# Side-chain changes in a nanobody against a TraR/DksA family regulator

The starting design was a nanobody modelled against a TraR/DksA family transcriptional regulator from Rhizobacter sp.

Target: MSPLTAQQTRSLELLLIEREKQLDAEIASARDATRQRNDARLGDVTDRKEGADQDVTEEVAEAETGRDITELNAVQAARLRLGAGLYGRCLDCAEPIAYARLQAQPAASRCARCQTGHEEKLGQQR

Starting nanobody: QVQLQESGGGLVQPGGSLRLSCAASGTTLGLYLTGWYRQAPGKERELVASIFKNGKTNYAESVEGRFTISRDNVKNTLYLQMNSLKPEDTAMYYCRDFDNMSWGQGTQVTVSS

Modelled complex:
């Protein structure tokens, strides 16, 4: 597997910057929506079923925000590796990550082989 | 919650040696890329050494041959052995887990004649 060229690295950096911007906006929007639901709930104590529906809605929104925060952390970690000259190397085996893989997933920290092993361990923990 | 505690810094003469330690809690250092950064006054933080999960290492050109990074997975501790220290190595040194965004408090290394 060949190391990234300087041009490839700059292209991937732009993708990381744009994704970080998108995730920041999505998280901010989710926080605004949660605030609005909380304001509405505090002002309306009329229906136990309505409260239960809002609890389910909040749980789904928290899960979506949690996934966005997890990805934001991964994007920020990838940008840190980029500034350190380590971007594009697998965390587990130190070998180059394929450019095509990084194009599809700029925040990827593992080569395809090591990512499969990582996912098998997660599946076994479930 | 990940916490990193650096130690081992101090004042040394040029040519001297120091060994920095980084004790980690809330994470397992052997599962991730980890390393040491330094920040001299008025400069940006720079990576000086890193160690991959599989034990491969990487060094900044300015410290290669003089510094050695290592990891003790039993103690969950990252080390930086610094030999042949120069005044240019004077900086606050930080360890880092590259999968997390947290920084420790750092440990000061001062190399002065």

The nanobody sat mainly on the target's L86–E95 loop. Its CDR2 ran along that loop, L33 of CDR1 packed against target L86 and L91, and CDR3 reached helical Q76 and L80. Numbering is sequential along each chain, without an antibody scheme.

Nothing was measured: all structures and outcomes came from structure prediction. Each mutant was compared with the template, the best design up to that point. Changed residues always belong to the nanobody, and their contact partners to the target.

## 1. F52->V + R96->G + D99->Y

F52 had packed against target R89, C90, L91 and A94, and R96 against L80, while D99 grazed L91. The mutant underperformed badly in silico and could not be placed reliably. Shrinking two packing side chains may have removed too much surface.

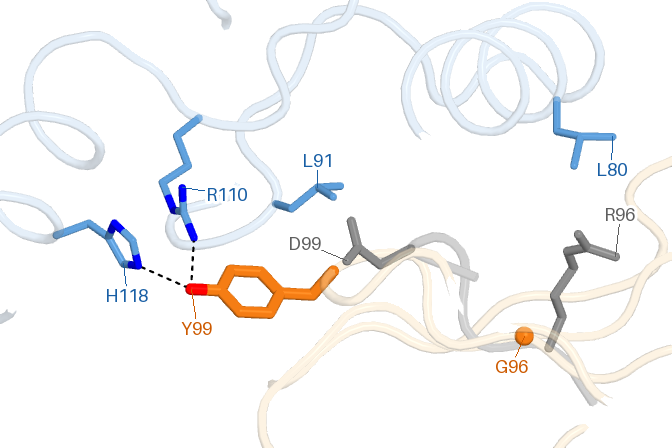
D99->Y and R96->G near target L80, L91, R110 and H118, with old side chains gray, new ones orange and target residues blue. The close-ups each come from a single predicted structure, whose polar contacts are dashed; the text follows the consensus of the predictions, so the two can differ.

## 2. L31->H + S50->K + D99->N

The original residues only brushed target D92, L86 and L91, respectively. These changes were expected to hurt severely, and no dependable pose emerged. Such light contacts did not explain the loss.

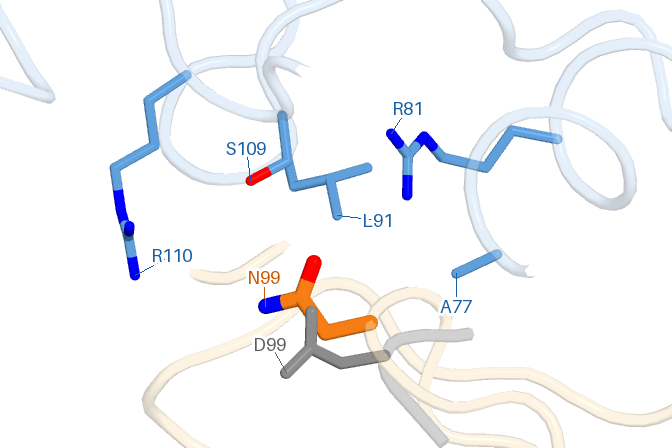
D99->N with target R81, L91, S109 and R110.

## 3. K56->F

K56 had rested on target A94 and formed a salt bridge with E95. The mutant performed about level with the template, which was retained. F56 found no stable partner, and nanobody K53 lost contacts with L91 and D92, but Y32, S50 and F98 gained others. The E95 bridge appeared dispensable.

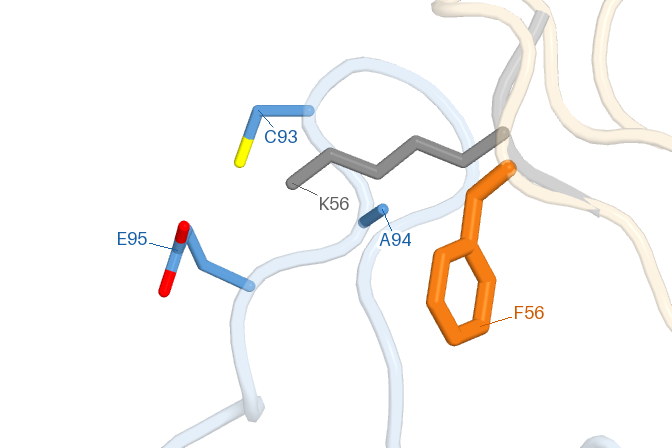
K56->F beside target C93, A94 and E95.

## 4. K53->I + N54->T + N58->S

K53 had hydrogen-bonded to the target's L91 backbone and paired with acidic D92. N54 bonded to the D92 and C93 backbone, and N58 lay against L86. The mutant fell far behind in silico, without a trustworthy pose. Adjacent beta-branched residues may have distorted CDR2's hydrogen-bonding edge.

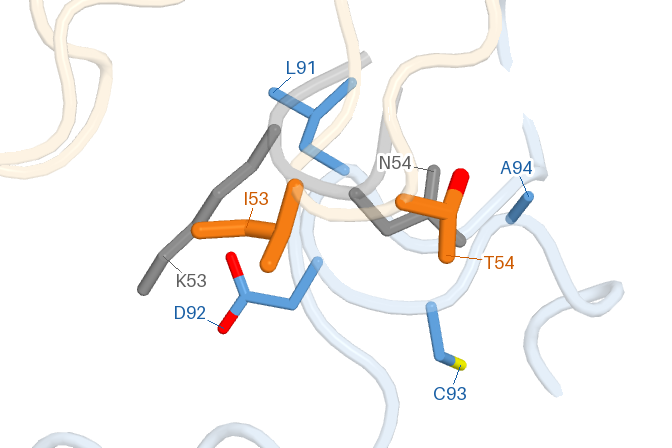
K53->I and N54->T along target L91, D92, C93 and A94.

## 5. F52->L + D99->Q + M101->Y

F52 had covered the target loop from R89 to A94, D99 skimmed L91, and M101 touched Q76. A large loss was predicted, with the binding position unresolved. Leucine may have been a poor substitute for the flat ring, although the other changes could have contributed.

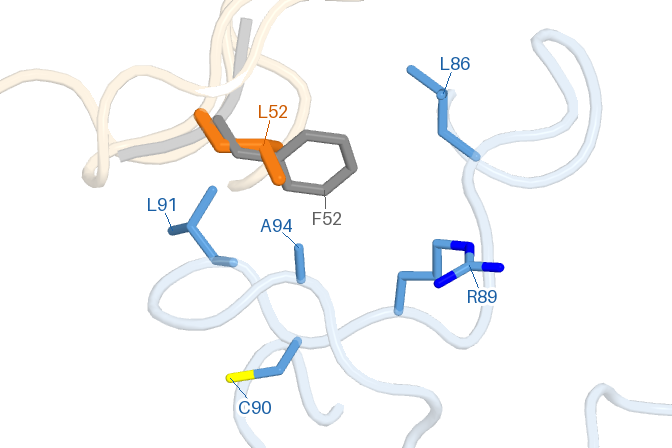
F52->L against target R89, C90, L91 and A94.

## 6. Y32->P

Y32 had made no consistent target contact. The mutant outperformed the template by a wide margin in silico and replaced it. P32 packed on target L91, while nanobody T28 gained a hydrogen bond to Q125 and L29 settled against K121 and L122. The K53–D92 salt bridge and L47–L86 contact disappeared. Proline restricts backbone rotation and probably held CDR1 in a shape that reached both loop and helix.

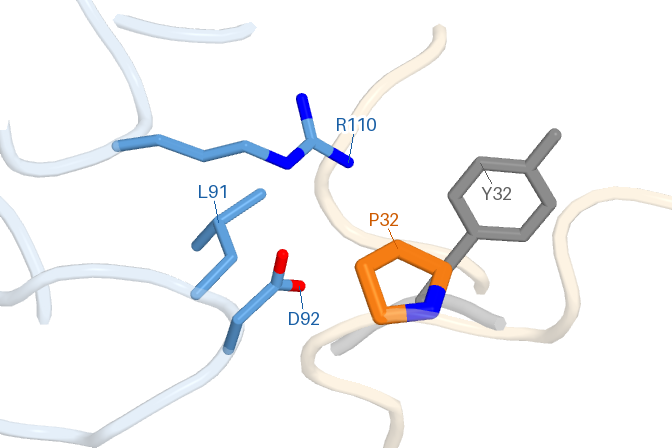
Y32->P near target L91, D92 and R110.

## 7. P32->I + N54->S + N58->L

P32 had packed on target L91, N54 engaged D92 and C93, and N58 lightly touched L86 and R89. The combination was expected to hurt greatly. L58 gained packing on R89, but I32 had no lasting contact, S54 kept only the D92 backbone bond, and CDR1 released K121, L122 and Q125. This reversal was consistent with proline organizing CDR1.

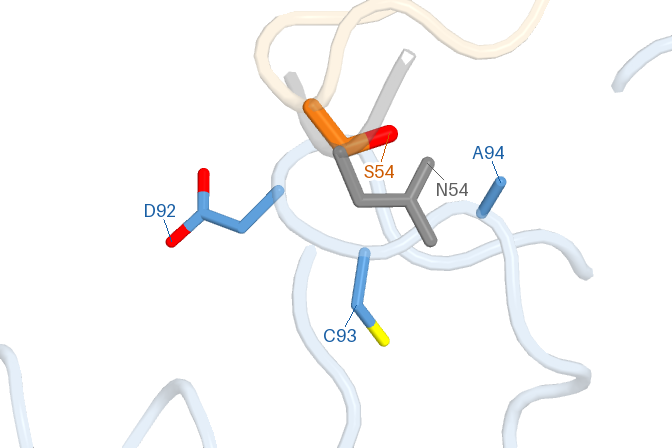
N54->S beside target D92, C93 and A94.

## 8. F98->S

F98 had packed on target R81 and L86, with a backbone hydrogen bond to R81. Serine underperformed sharply in silico. It merely grazed A77 and L91, and nanobody P32, L33 and D99 all lost contacts with L91. The large ring apparently steadied its neighbors as well as covering nonpolar surface.

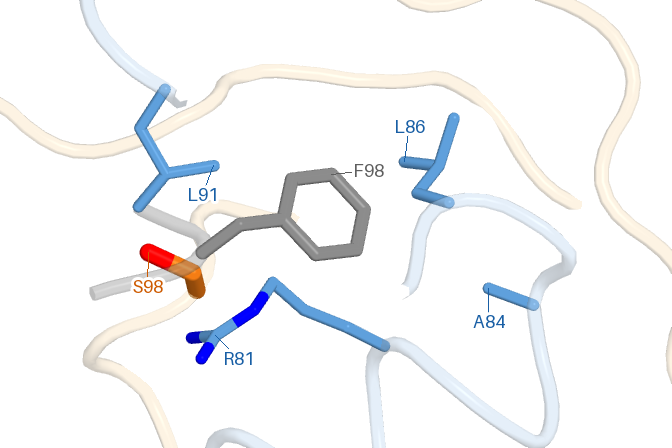
F98->S among target R81, A84, L86 and L91.

## 9. F52->G + N58->Q + F98->I

F52 had lain across the target's R89–A94 stretch and F98 against R81 and L86, with N58 only marginally involved. The prediction was far poorer and gave no credible pose. Removing both aromatic rings probably stripped out much of the central packing.

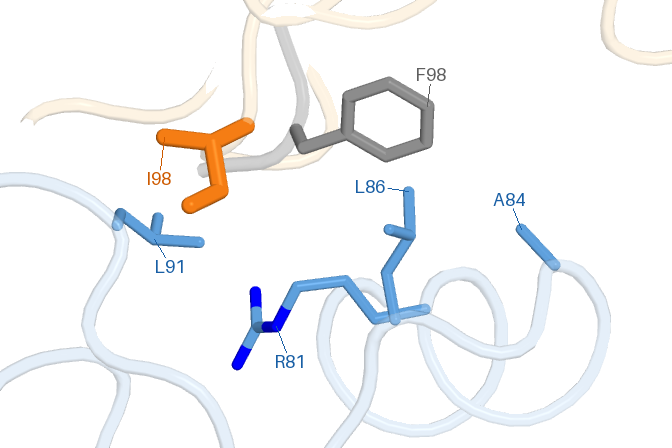
F98->I laid onto the template's pose, with target R81, A84, L86 and L91.

## 10. T28->K + N54->L + F98->K

T28 had hydrogen-bonded to target Q125, N54 to D92 and C93, and F98 had leaned on R81 and L86. The mutant underperformed heavily in silico, and its placement was uncertain. Leucine lacks side-chain hydrogen bonds, and lysine at 98 would have brought positive charge near R81; either could have been costly.

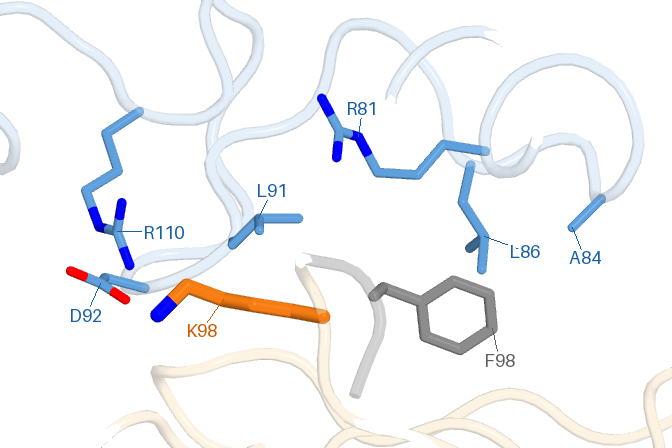
F98->K superposed on the template's pose, with target R81, L86, L91 and R110.

## 11. T28->K + T34->A + K53->R

T28 had bonded to target Q125, and T34 had no regular partner. K53 contacted L91 and D92, close to positively charged K121. Together the changes were expected to help, and the mutant became the template. K28 packed on L122 and bonded to Q125 through its backbone, while A34 remained out of contact. R53 kept the L91 backbone bond and restored the D92 salt bridge, despite lying near R110. Longer side chains at 28 and 53 plausibly reached their partners better, but neither was tested alone.

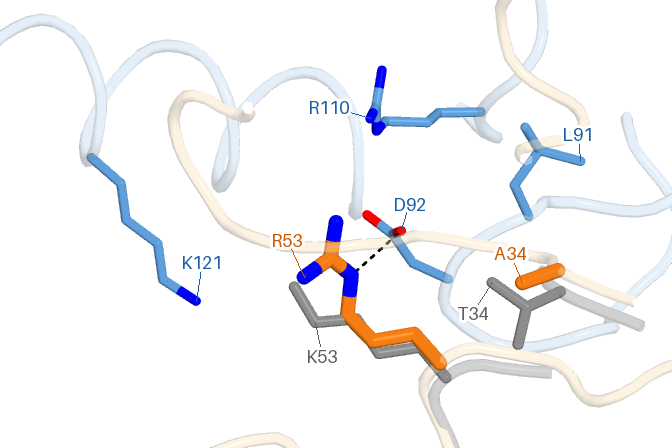
K53->R and T34->A with target L91, D92, R110 and K121.

## 12. L29->I + L33->I + F98->S

L29 had packed on target H118, K121 and L122, L33 on L86 and L91, and F98 on R81 and L86. The computed result was much worse, with no settled pose. F98->S had already been damaging alone, so the isoleucines could not be judged.

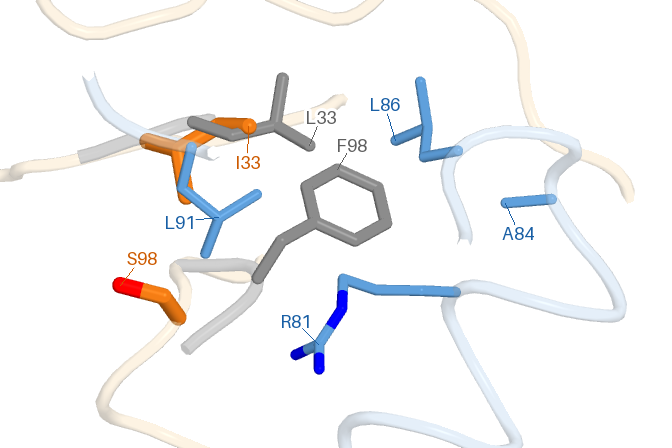
F98->S and L33->I near target R81, A84, L86 and L91.

## 13. N58->E + R96->L + D99->E

N58 had brushed target L86 and R89, and R96 packed on L80. D99 by now touched L91, hydrogen-bonded to S109 and paired with R110. This mutant outperformed the template in silico and was carried forward. E58 formed a salt bridge with R89, L96 stayed on L80, and E99 kept L91 and R110 but not S109. Nanobody K56 lost its E95 bridge. Every change made the binder less positive or preserved an acid, which likely suited this arginine-rich surface, though individual contributions were not separated.

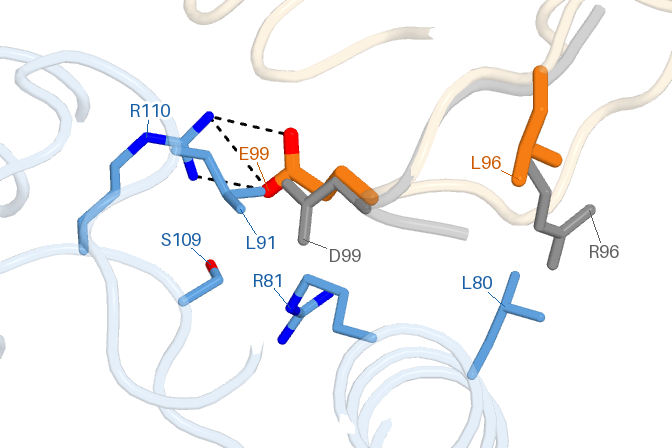
D99->E and R96->L with target L80, R81, S109 and R110.

## 14. L29->R + P32->I + L33->T

L29 had rested on the target's H118–L122 helix segment, P32 on L91, and L33 on L86 and L91. The mutant underperformed in silico. Its pose shifted: R29 and I32 had no persistent contacts, T33 held L91 but not L86, and nanobody F52 slipped off R89 and C90. New polar contacts elsewhere apparently did not offset the lost packing.

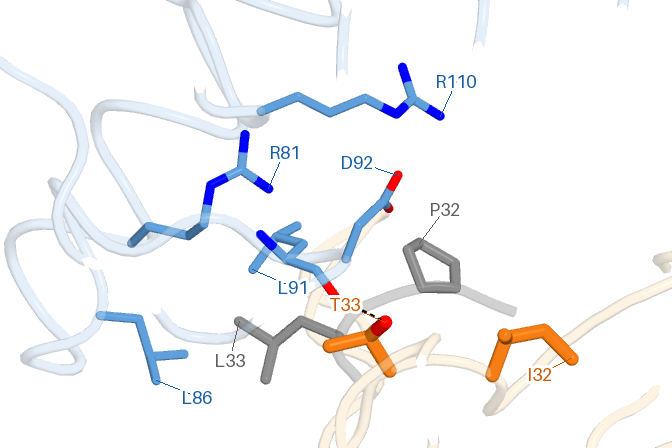
L33->T and P32->I near target L86, L91 and D92.

## 15. R53->I

R53 had formed a backbone bond with target L91 and a salt bridge with D92. The change was expected to hurt. I53 retained only packing on D92, and CDR1 lost contacts with H118, L122 and the L91 backbone. A branched, uncharged residue seemed ill suited to this acidic partner, even though it removed the like charge near R110.

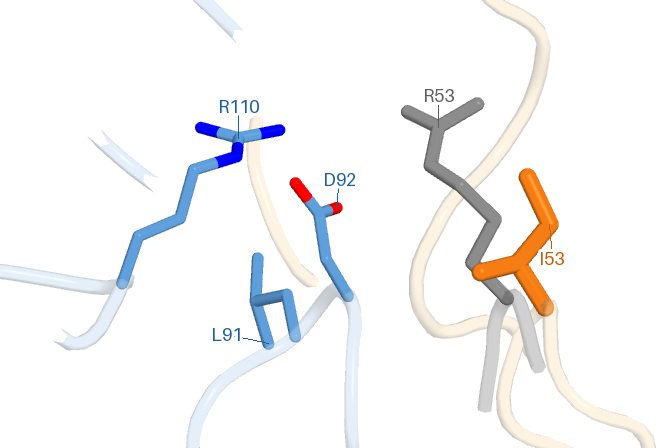
R53->I beside target L91, D92 and R110.

## 16. F52->K + R53->P + F98->Y

F52 and R53 had gripped the target's R89–A94 stretch, and F98 packed on R81, A84 and L86. In silico, the mutant trailed by a wide margin. It adopted a different pose, with K52 bonding to N73 and Q76, P53 on L80, and Y98 at T70 and N73. Losing the ring at 52 and the backbone NH at 53 probably undid recognition of the loop.

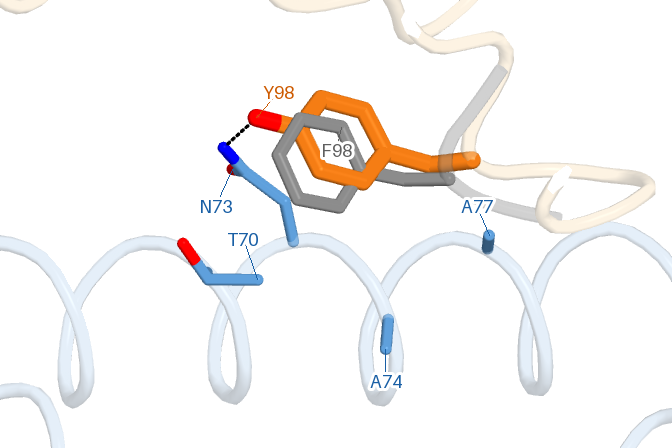
F98->Y, with the old binder laid onto the new pose, near target T70, N73, A74 and A77.

## 17. L29->M

L29 had packed against target H118, K121 and L122. Methionine was predicted to be roughly neutral, and the template stood. M29 kept the same partners, while nanobody K28 lost L122 and F98 gained L80. The site seemed to accept either nonpolar side chain.

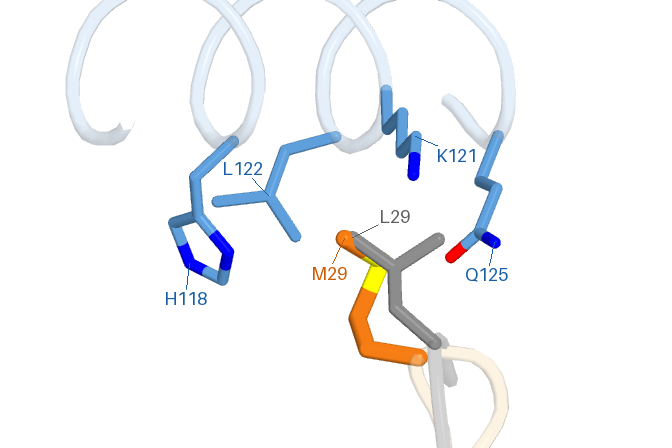
L29->M against target H118, K121, L122 and Q125.

## What the predictions favored

The best design was mutant 13, carrying T28->K + Y32->P + T34->A + K53->R + N58->E + R96->L + D99->E. It far outperformed the starting nanobody in silico and had a confidently predicted interface.

Final nanobody: QVQLQESGGGLVQPGGSLRLSCAASGTKLGLPLAGWYRQAPGKERELVASIFRNGKTEYAESVEGRFTISRDNVKNTLYLQMNSLKPEDTAMYYCLDFENMSWGQGTQVTVSS

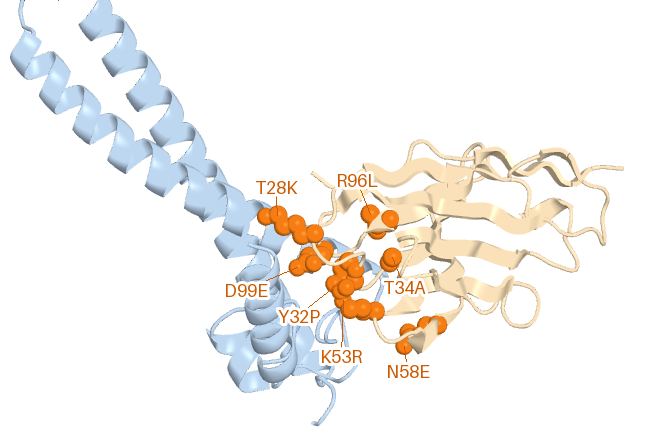
The final complex, with the target pale blue, the binder pale orange and side chains that differ from the start as orange spheres.

The predictions favored a nonpolar center around target L86 and L91, built from binder P32, L33, F52 and F98. Single changes supported proline at 32 and phenylalanine over serine at 98; F52 was only replaced in combinations, all of which fared poorly. Binder L33, R53 and N54 hydrogen-bonded to the target's L91–C93 backbone, while leucine or methionine at 29 covered the H118–L122 helix segment.

Around that center, the models preferred complementary charges: binder R53 opposite target D92, and glutamates at 58 and 99 opposite R89 and R110. Binder position 56 tolerated losing its charge. The changes to avoid, on these predictions, were shrinking the aromatic residues, removing proline 32, and giving up the polar contacts at 53 and 54.